# A minibinder against an ATP-binding cassette domain

The binder covered a surface made of an exposed, tryptophan-bearing loop and the neighbouring helices and strand, where hydrophobic side chains lay among arginines. The target was an ATP-binding cassette domain-containing protein from Alkalimarinus, and the binder was a 78-residue helical miniprotein. All structures and changes in binding described here were predicted, not measured.

Target sequence: MLTPSVILSIQKLCSLHVGPIDLDINAQQCIGLSGSSGCGKSILLRAIADLTDHTGKMFLKGESYSSIEAPDWRRRVQLVPAESLWWHSSVSEHFQQPINQQYLSLLALKPKIEQQAVNQLSTGQKQRLAILRSLEKKPQVLLLDEPTASLDRDNTERVEALISTYLSTANAAAIWVSHDPEQLTRVANQGYKLVEGQLVTASSHEGDQA

Starting binder: KKKKKDDDDDDDDELVEKIYKQFLKDAKENGGSSSKLFEKFFEDLRKASEKIFEKFLAFLKKKFGYDDPQYFFAAIAQ

Predicted starting complex, target first:
Amino acid sequence: MLTPSVILSIQKLCSLHVGPIDLDINAQQCIGLSGSSGCGKSILLRAIADLTDHTGKMFLKGESYSSIEAPDWRRRVQLVPAESLWWHSSVSEHFQQPINQQYLSLLALKPKIEQQAVNQLSTGQKQRLAILRSLEKKPQVLLLDEPTASLDRDNTERVEALISTYLSTANAAAIWVSHDPEQLTRVANQGYKLVEGQLVTASSHEGDQA
Amino acid sequence: KKKKKDDDDDDDDELVEKIYKQFLKDAKENGGSSSKLFEKFFEDLRKASEKIFEKFLAFLKKKFGYDDPQYFFAAIAQ
């Protein structure tokens, strides 16, 4: 039996009240993650990103987390948090290369935005640029914590399409946290709900009682 | 590339570590949750000295192993 495409393997991962978690994610796969507010979704993502204390084992393309230096893990496993932060005054200073013009167009961002000061940007512009900042690092795994919560419908759909394209062309994987079950149906190949610190398969009947 | 002031680099490293410790103290006293505090801190540091600002970014990358300084905030806001 071949297991040819597992990019990230998580075994007995625990952090605070979350876990033990077992989860394998394949290349080009997007895992949807839902659950009650405060149930630990962000705790799980931060643990996978190696930003908080945790126990258990993780493997990236078969290489043990414990054998990968922290900067390399965090570049290859990118957390896109719900609130983006900025540490330079201009947009362009946050990127190593000029921003791909096609990506700007796909996200409905004008080319001149690259020369703008960050304090001139809307929250939605910052979030879309923060996604591009993470993609520039060419991650193998994206951990998306409510990545479109601040966006209108059109820009939400643009981000969904961009991420889908990235996963396919870069042979990458994602975990997408969202409170919107219709969004998760559009973006995720497999859905889970976090309940009392455990992953359970998300029911396709969520919301059908209305 | 010739190095002329290795002792100056050591002094800068000590200063960066003191700045880091002071920021942690200030963040703890503010509840550790304000993105405005974080962004203001970087703005003030950058305006005071671009050299020290760049060394501070390098220090955070080395200490925490992250490409983006925003993960420093995420790590301490827990």

Each candidate was made from and compared with the parent, the best design up to that point. Residues belong to the binder unless labelled as the target's.

## 1. Positions 38, 39, 64 and 70

This candidate had methionine in place of both Phe38 and Gln70, phenylalanine in place of Glu39, and leucine in place of Phe64. Phe38 had rested on target Leu85, while Glu39, Gln70 and the Phe64 backbone had hydrogen-bonded to target Trp86, Arg133 and Arg74, respectively. The predicted effect was strongly negative. No reliable binding arrangement emerged, and no single mutation could be blamed.

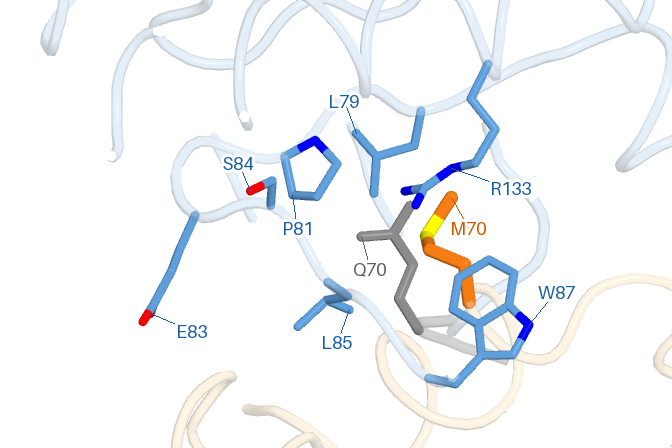
Methionine in place of Gln70 near target Pro81, Leu85 and Arg133, with the old side chain gray, the new one orange and target residues blue. The close-ups each come from a single predicted structure, whose polar contacts are dashed; some don't hold up in repeat predictions, and the text doesn't count them.

## 2. Position 78

Threonine went in place of Gln78, a terminal residue with no consistent target contact. The mutation was predicted to be neutral and was not kept. Threonine only grazed target Arg46, apparently too lightly to matter.

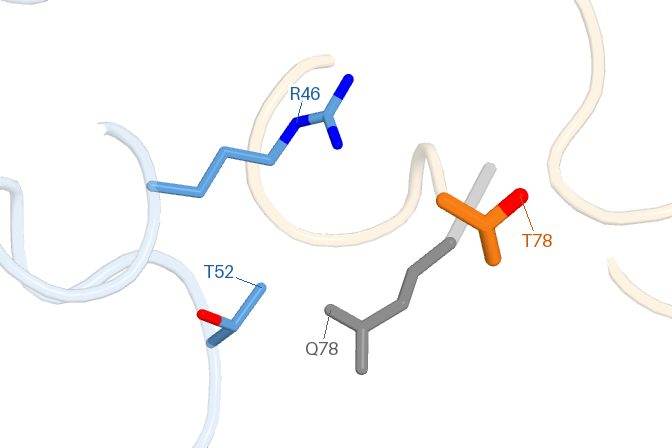
Threonine in place of Gln78, with target Arg46 and Thr52.

## 3. Position 70

Glutamate was tried in place of Gln70, which lay against target Pro81 and Leu85 and hydrogen-bonded to target Arg133. The candidate came out ahead in the prediction and became the parent. Glu70 formed a salt bridge with that arginine and touched target Trp87. Adding a complementary charge with little change in size probably explained the gain.

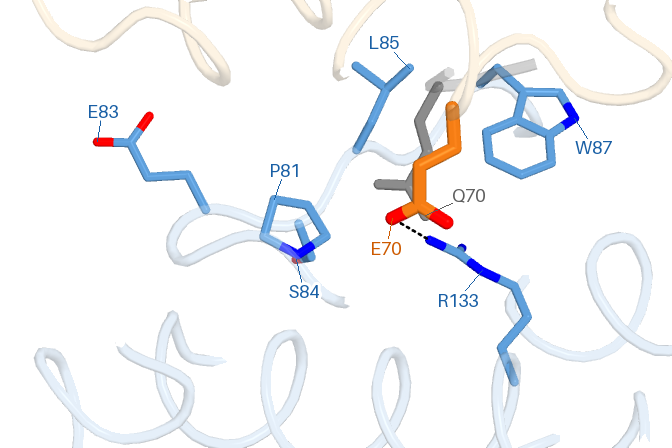
Glutamate in place of Gln70, with target Leu85, Trp87 and Arg133.

## 4. Position 53

Valine was put in place of Phe53, a helix residue that leaned on target Trp87. This was predicted to be highly deleterious. Valine scarcely reached the tryptophan, and despite some new packing elsewhere, Glu39 lost its hydrogen bond to the target Trp86 backbone. The smaller side chain likely left the loop poorly supported.

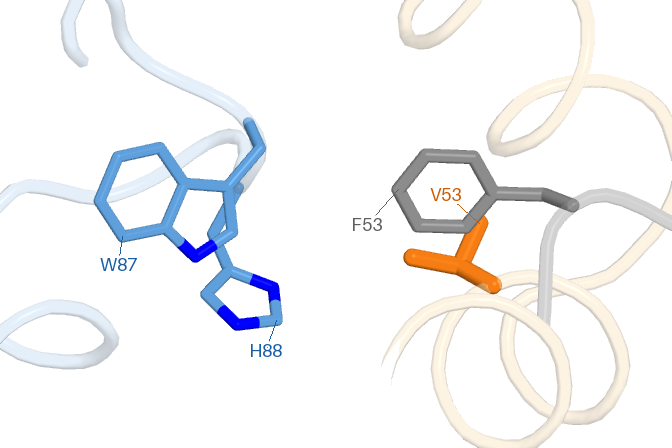
Valine in place of Phe53, with target Trp87 and His88.

## 5. Position 64

The next candidate carried tyrosine in place of Phe64, which only brushed target Arg74 in the parent. It came out behind in the prediction. The Tyr64 backbone hydrogen-bonded to that arginine, but Gly65 and Tyr71 lost their contacts with it. Why an added hydroxyl should cause this was unclear.

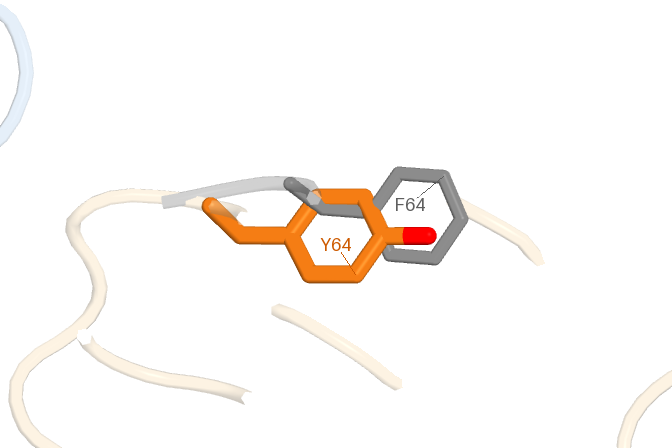
Tyrosine in place of Phe64, with no target residue near enough to be drawn.

## 6. Position 42

Valine went in place of Phe42, whose ring lay against target Leu85 and Trp87. The predicted effect was large and negative. Valine touched only the tryptophan, and Phe73 lost contact with target Glu83, suggesting that this site needed the reach of a larger side chain.

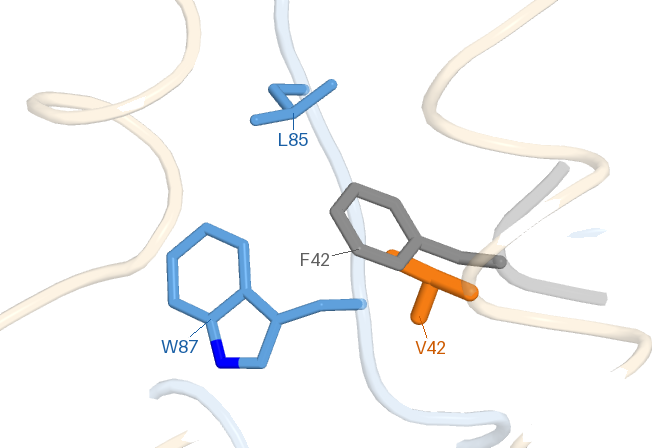
Valine in place of Phe42, with target Leu85 and Trp87.

## 7. Position 71

Glutamine was introduced in place of Tyr71, which contacted target Leu51 and Arg74 and hydrogen-bonded to target Gln78. The mutation was predicted to be beneficial and was carried forward. Gln71 kept the packing but hydrogen-bonded to the target Arg74 backbone instead. A slimmer, flexible amide may have suited this partly polar site better than a ring.

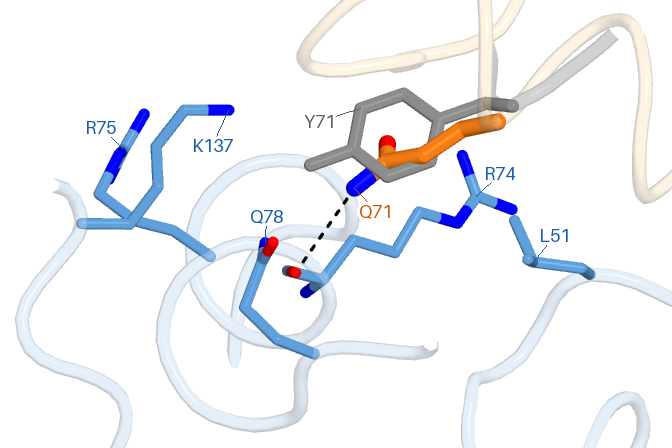
Glutamine in place of Tyr71, with target Leu51, Arg74 and Gln78.

## 8. Position 53

Histidine was tried in place of Phe53, which now touched target Trp87 and His88. The candidate fell behind its parent in the prediction. His53 exchanged that packing for a hydrogen bond to the target Trp87 backbone, and Glu39 gained a salt bridge with target Lys126. As with valine, the loss of a broad hydrophobic face seemed to outweigh the new contacts.

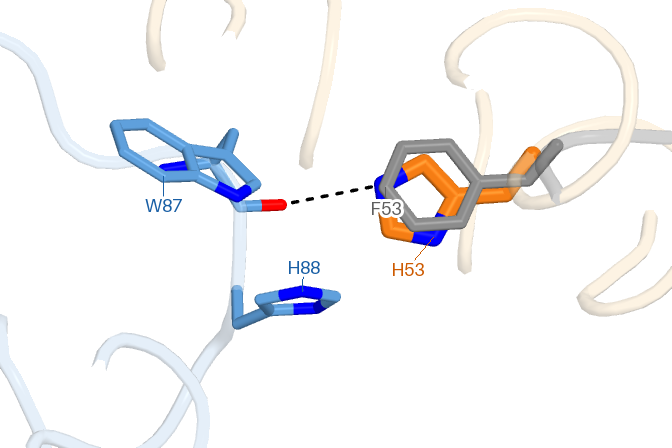
Histidine in place of Phe53, with target Trp87 and His88.

## 9. Position 66

Tryptophan went in place of Tyr66, a loop residue resting on target Leu51 and Arg74. The prediction put this candidate far behind. Trp66 touched only the leucine, and Gln71 lost its hydrogen bond to the target Arg74 backbone. The bulkier ring probably disturbed the fit around that arginine.

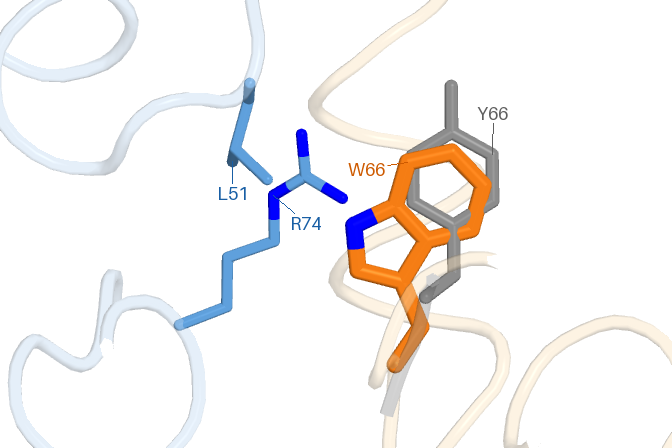
Tryptophan in place of Tyr66, with target Leu51 and Arg74.

## 10. Positions 64 and 74

Tyrosine was placed at two sites, in place of Phe64 and Ala74, whose backbones hydrogen-bonded to target Arg74 and Arg46, respectively. Together the mutations were predicted to be deleterious. Tyr64 kept its bond, while Tyr74 gave up the arginine contact, spread over target Leu51, Leu79, Pro81 and Leu85, and bonded to the target Glu83 backbone. Glu70 lost its packing against target Pro81. Since Tyr64 alone had been unfavorable, the contribution of Tyr74 remained uncertain.

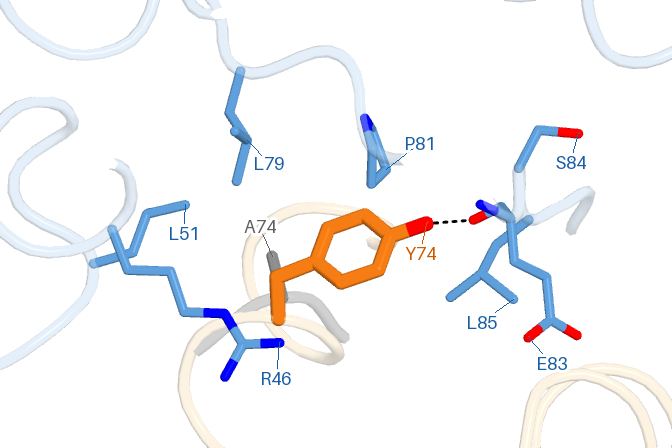
Tyrosine in place of Ala74, with target Arg46, Leu51, Leu79, Pro81, Glu83 and Leu85.

## 11. Positions 33 and 35

This candidate combined proline in place of Ser33, a loop residue without stable target contact, with valine in place of Ser35, which touched and hydrogen-bonded to target Glu83. The predicted effect was positive, and both mutations were retained. Val35 still lay against the glutamate without the hydrogen bond, and Pro33 stayed off the target. A stiffer loop or added hydrophobic surface could have helped, but the two were not separated.

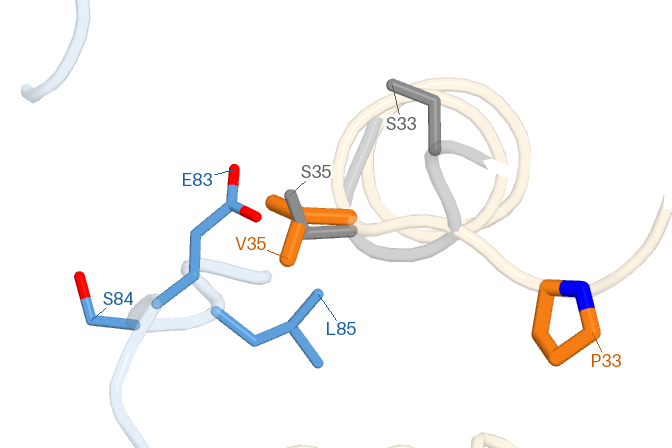
Valine in place of Ser35 and proline in place of Ser33, with target Glu83, Ser84 and Leu85.

## 12. Position 75

Glutamate was put in place of Ala75, which sat against target Leu51. The mutation was predicted to be deleterious. The contact persisted, so the likely cost was holding a charge beside a hydrophobic side chain without a new salt bridge.

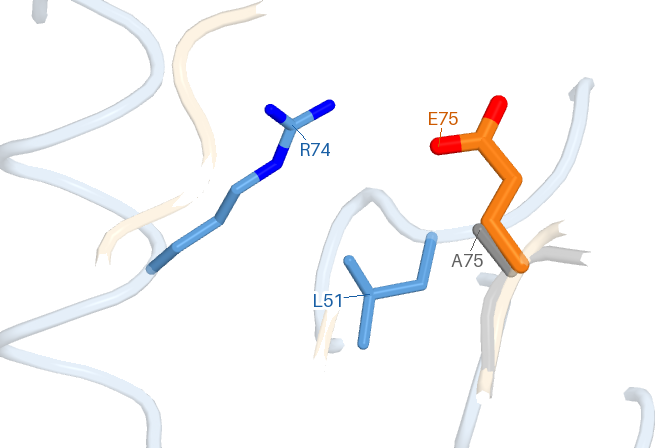
Glutamate in place of Ala75, with target Leu51 and Arg74.

## 13. Position 69

Tryptophan went in place of Pro69, which met target Trp87 at the start of the binder's last helix. The candidate came out far behind in the prediction. Trp69 touched the same residue, but Gln71 lost its hydrogen bond and Gln78 its contact with target Thr52. Trading a compact, rigid residue for a bulky one may have shifted the helix.

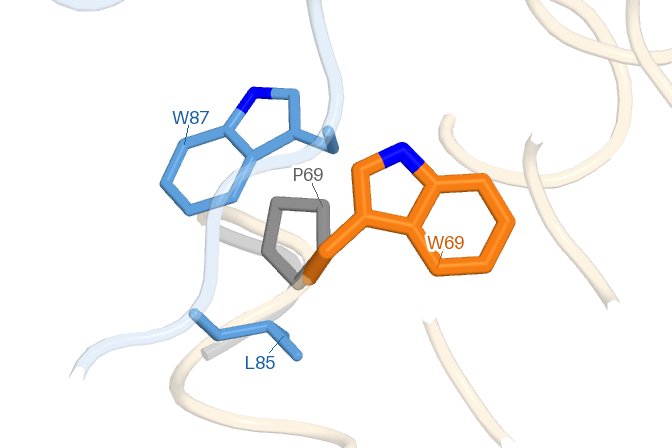
Tryptophan in place of Pro69, with target Leu85 and Trp87.

## 14. Position 9

Glutamate was tried in place of Asp9, a first-helix residue with no lasting target contact. The predicted effect was negligible, and the parent stood. Glu9 kept the same charge and likewise stayed off the interface.

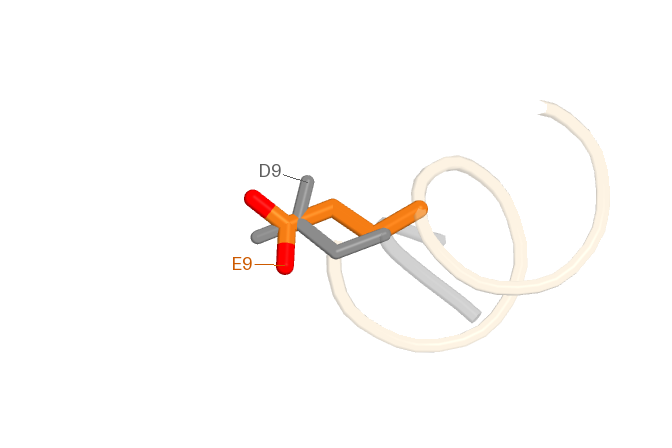
Glutamate in place of Asp9, with no target residue close enough to show.

## 15. Positions 42, 46, 65 and 70

The mutations were tryptophan in place of Phe42, leucine in place of Arg46, and isoleucine in place of both Gly65 and Glu70. Phe42 and Arg46 had engaged target Trp87, the Gly65 backbone had bonded to target Arg74, and Glu70 had paired with target Arg133. The set was predicted to be strongly deleterious. The model found no dependable docking position, possibly because polar anchors were removed while bulk was added, though the individual effects were unresolved.

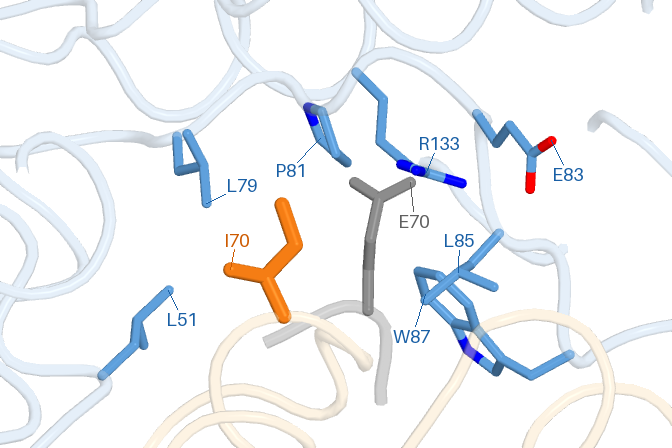
Isoleucine in place of Glu70, with target Pro81, Leu85, Trp87 and Arg133.

## 16. Position 64

Lysine went in place of Phe64, whose backbone hydrogen-bonded to target Arg74. This was predicted to be neutral and was not adopted. The bond survived, consistent with its needing no particular side chain, although Gln71 lost its packing. The contacts did not explain why lysine was tolerated when tyrosine had not been.

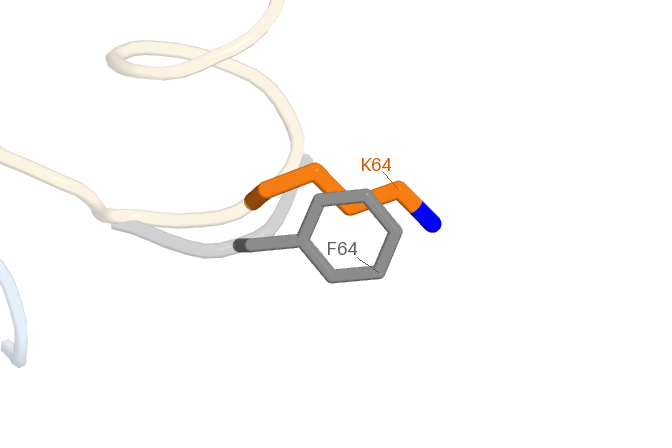
Lysine in place of Phe64, with no target residue within drawing range.

## 17. Positions 9, 23, 30 and 61

This candidate had glutamate in place of Asp9, leucine in place of Phe23, alanine in place of Asn30 and tyrosine in place of Lys61. Only Lys61 had reached the target, brushing its Pro71. The combination came out ahead in the prediction and became the parent. Tyr61 rested on that proline, while the other mutated residues stayed off the target, and Phe38 and Gln78 lost packing contacts. Ring-against-proline packing was a plausible cause, but effects of Leu23 or Ala30 on the fold could not be excluded; Glu9 alone had been neutral.

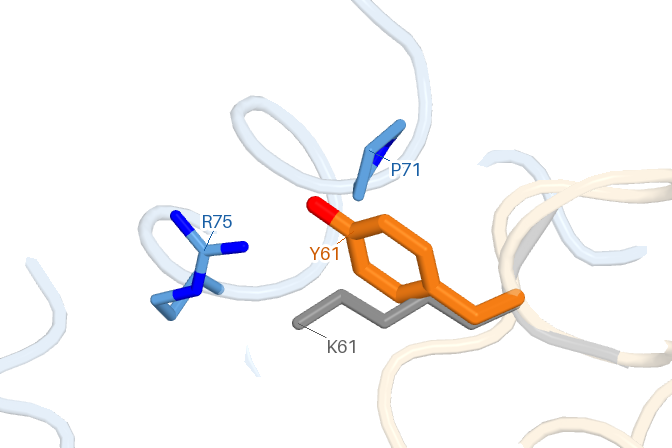
Tyrosine in place of Lys61, with target Pro71 and Arg75.

## The resulting design

Candidate 17 was the best overall and came out far ahead of the start in the prediction, with a confidently modelled interface. It carried Glu9, Leu23, Ala30, Pro33, Val35, Tyr61, Glu70 and Gln71.

Final binder: KKKKKDDDEDDDDELVEKIYKQLLKDAKEAGGPSVKLFEKFFEDLRKASEKIFEKFLAFLYKKFGYDDPEQFFAAIAQ

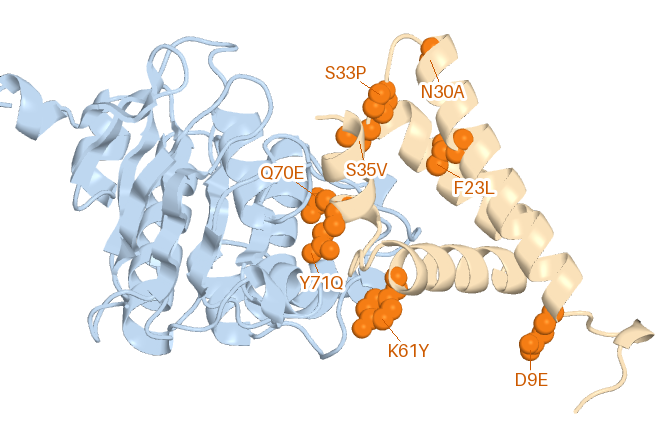
The final complex, with the target pale blue, the binder pale orange and side chains that differ from the start as orange spheres.

## What the predictions favored

Around target Trp87, the predictions favored phenylalanine at binder positions 42 and 53 and proline at 69, with Glu39 and Arg46 hydrogen-bonding to the backbone of the same target loop. Around target Leu51 and Arg74, they favored tyrosine at 66, glutamine at 71 and alanine at 75, alongside backbone bonds from positions 64 and 65.

The target's basic residues were matched by acids. Glutamate at 70 was favored opposite target Arg133, while Asp67 and Asp68, never varied, paired with target Lys137, and Asp67 also with target Arg75. Val35 and Tyr61 added peripheral packing but were supported only in combination with other mutations.

The predictions argued against shrinking the phenylalanines at 42 or 53, making 53 polar, introducing tryptophan at 66 or 69 or tyrosine at 64, placing an acid at 75, and swapping several polar anchors for hydrophobic residues at once.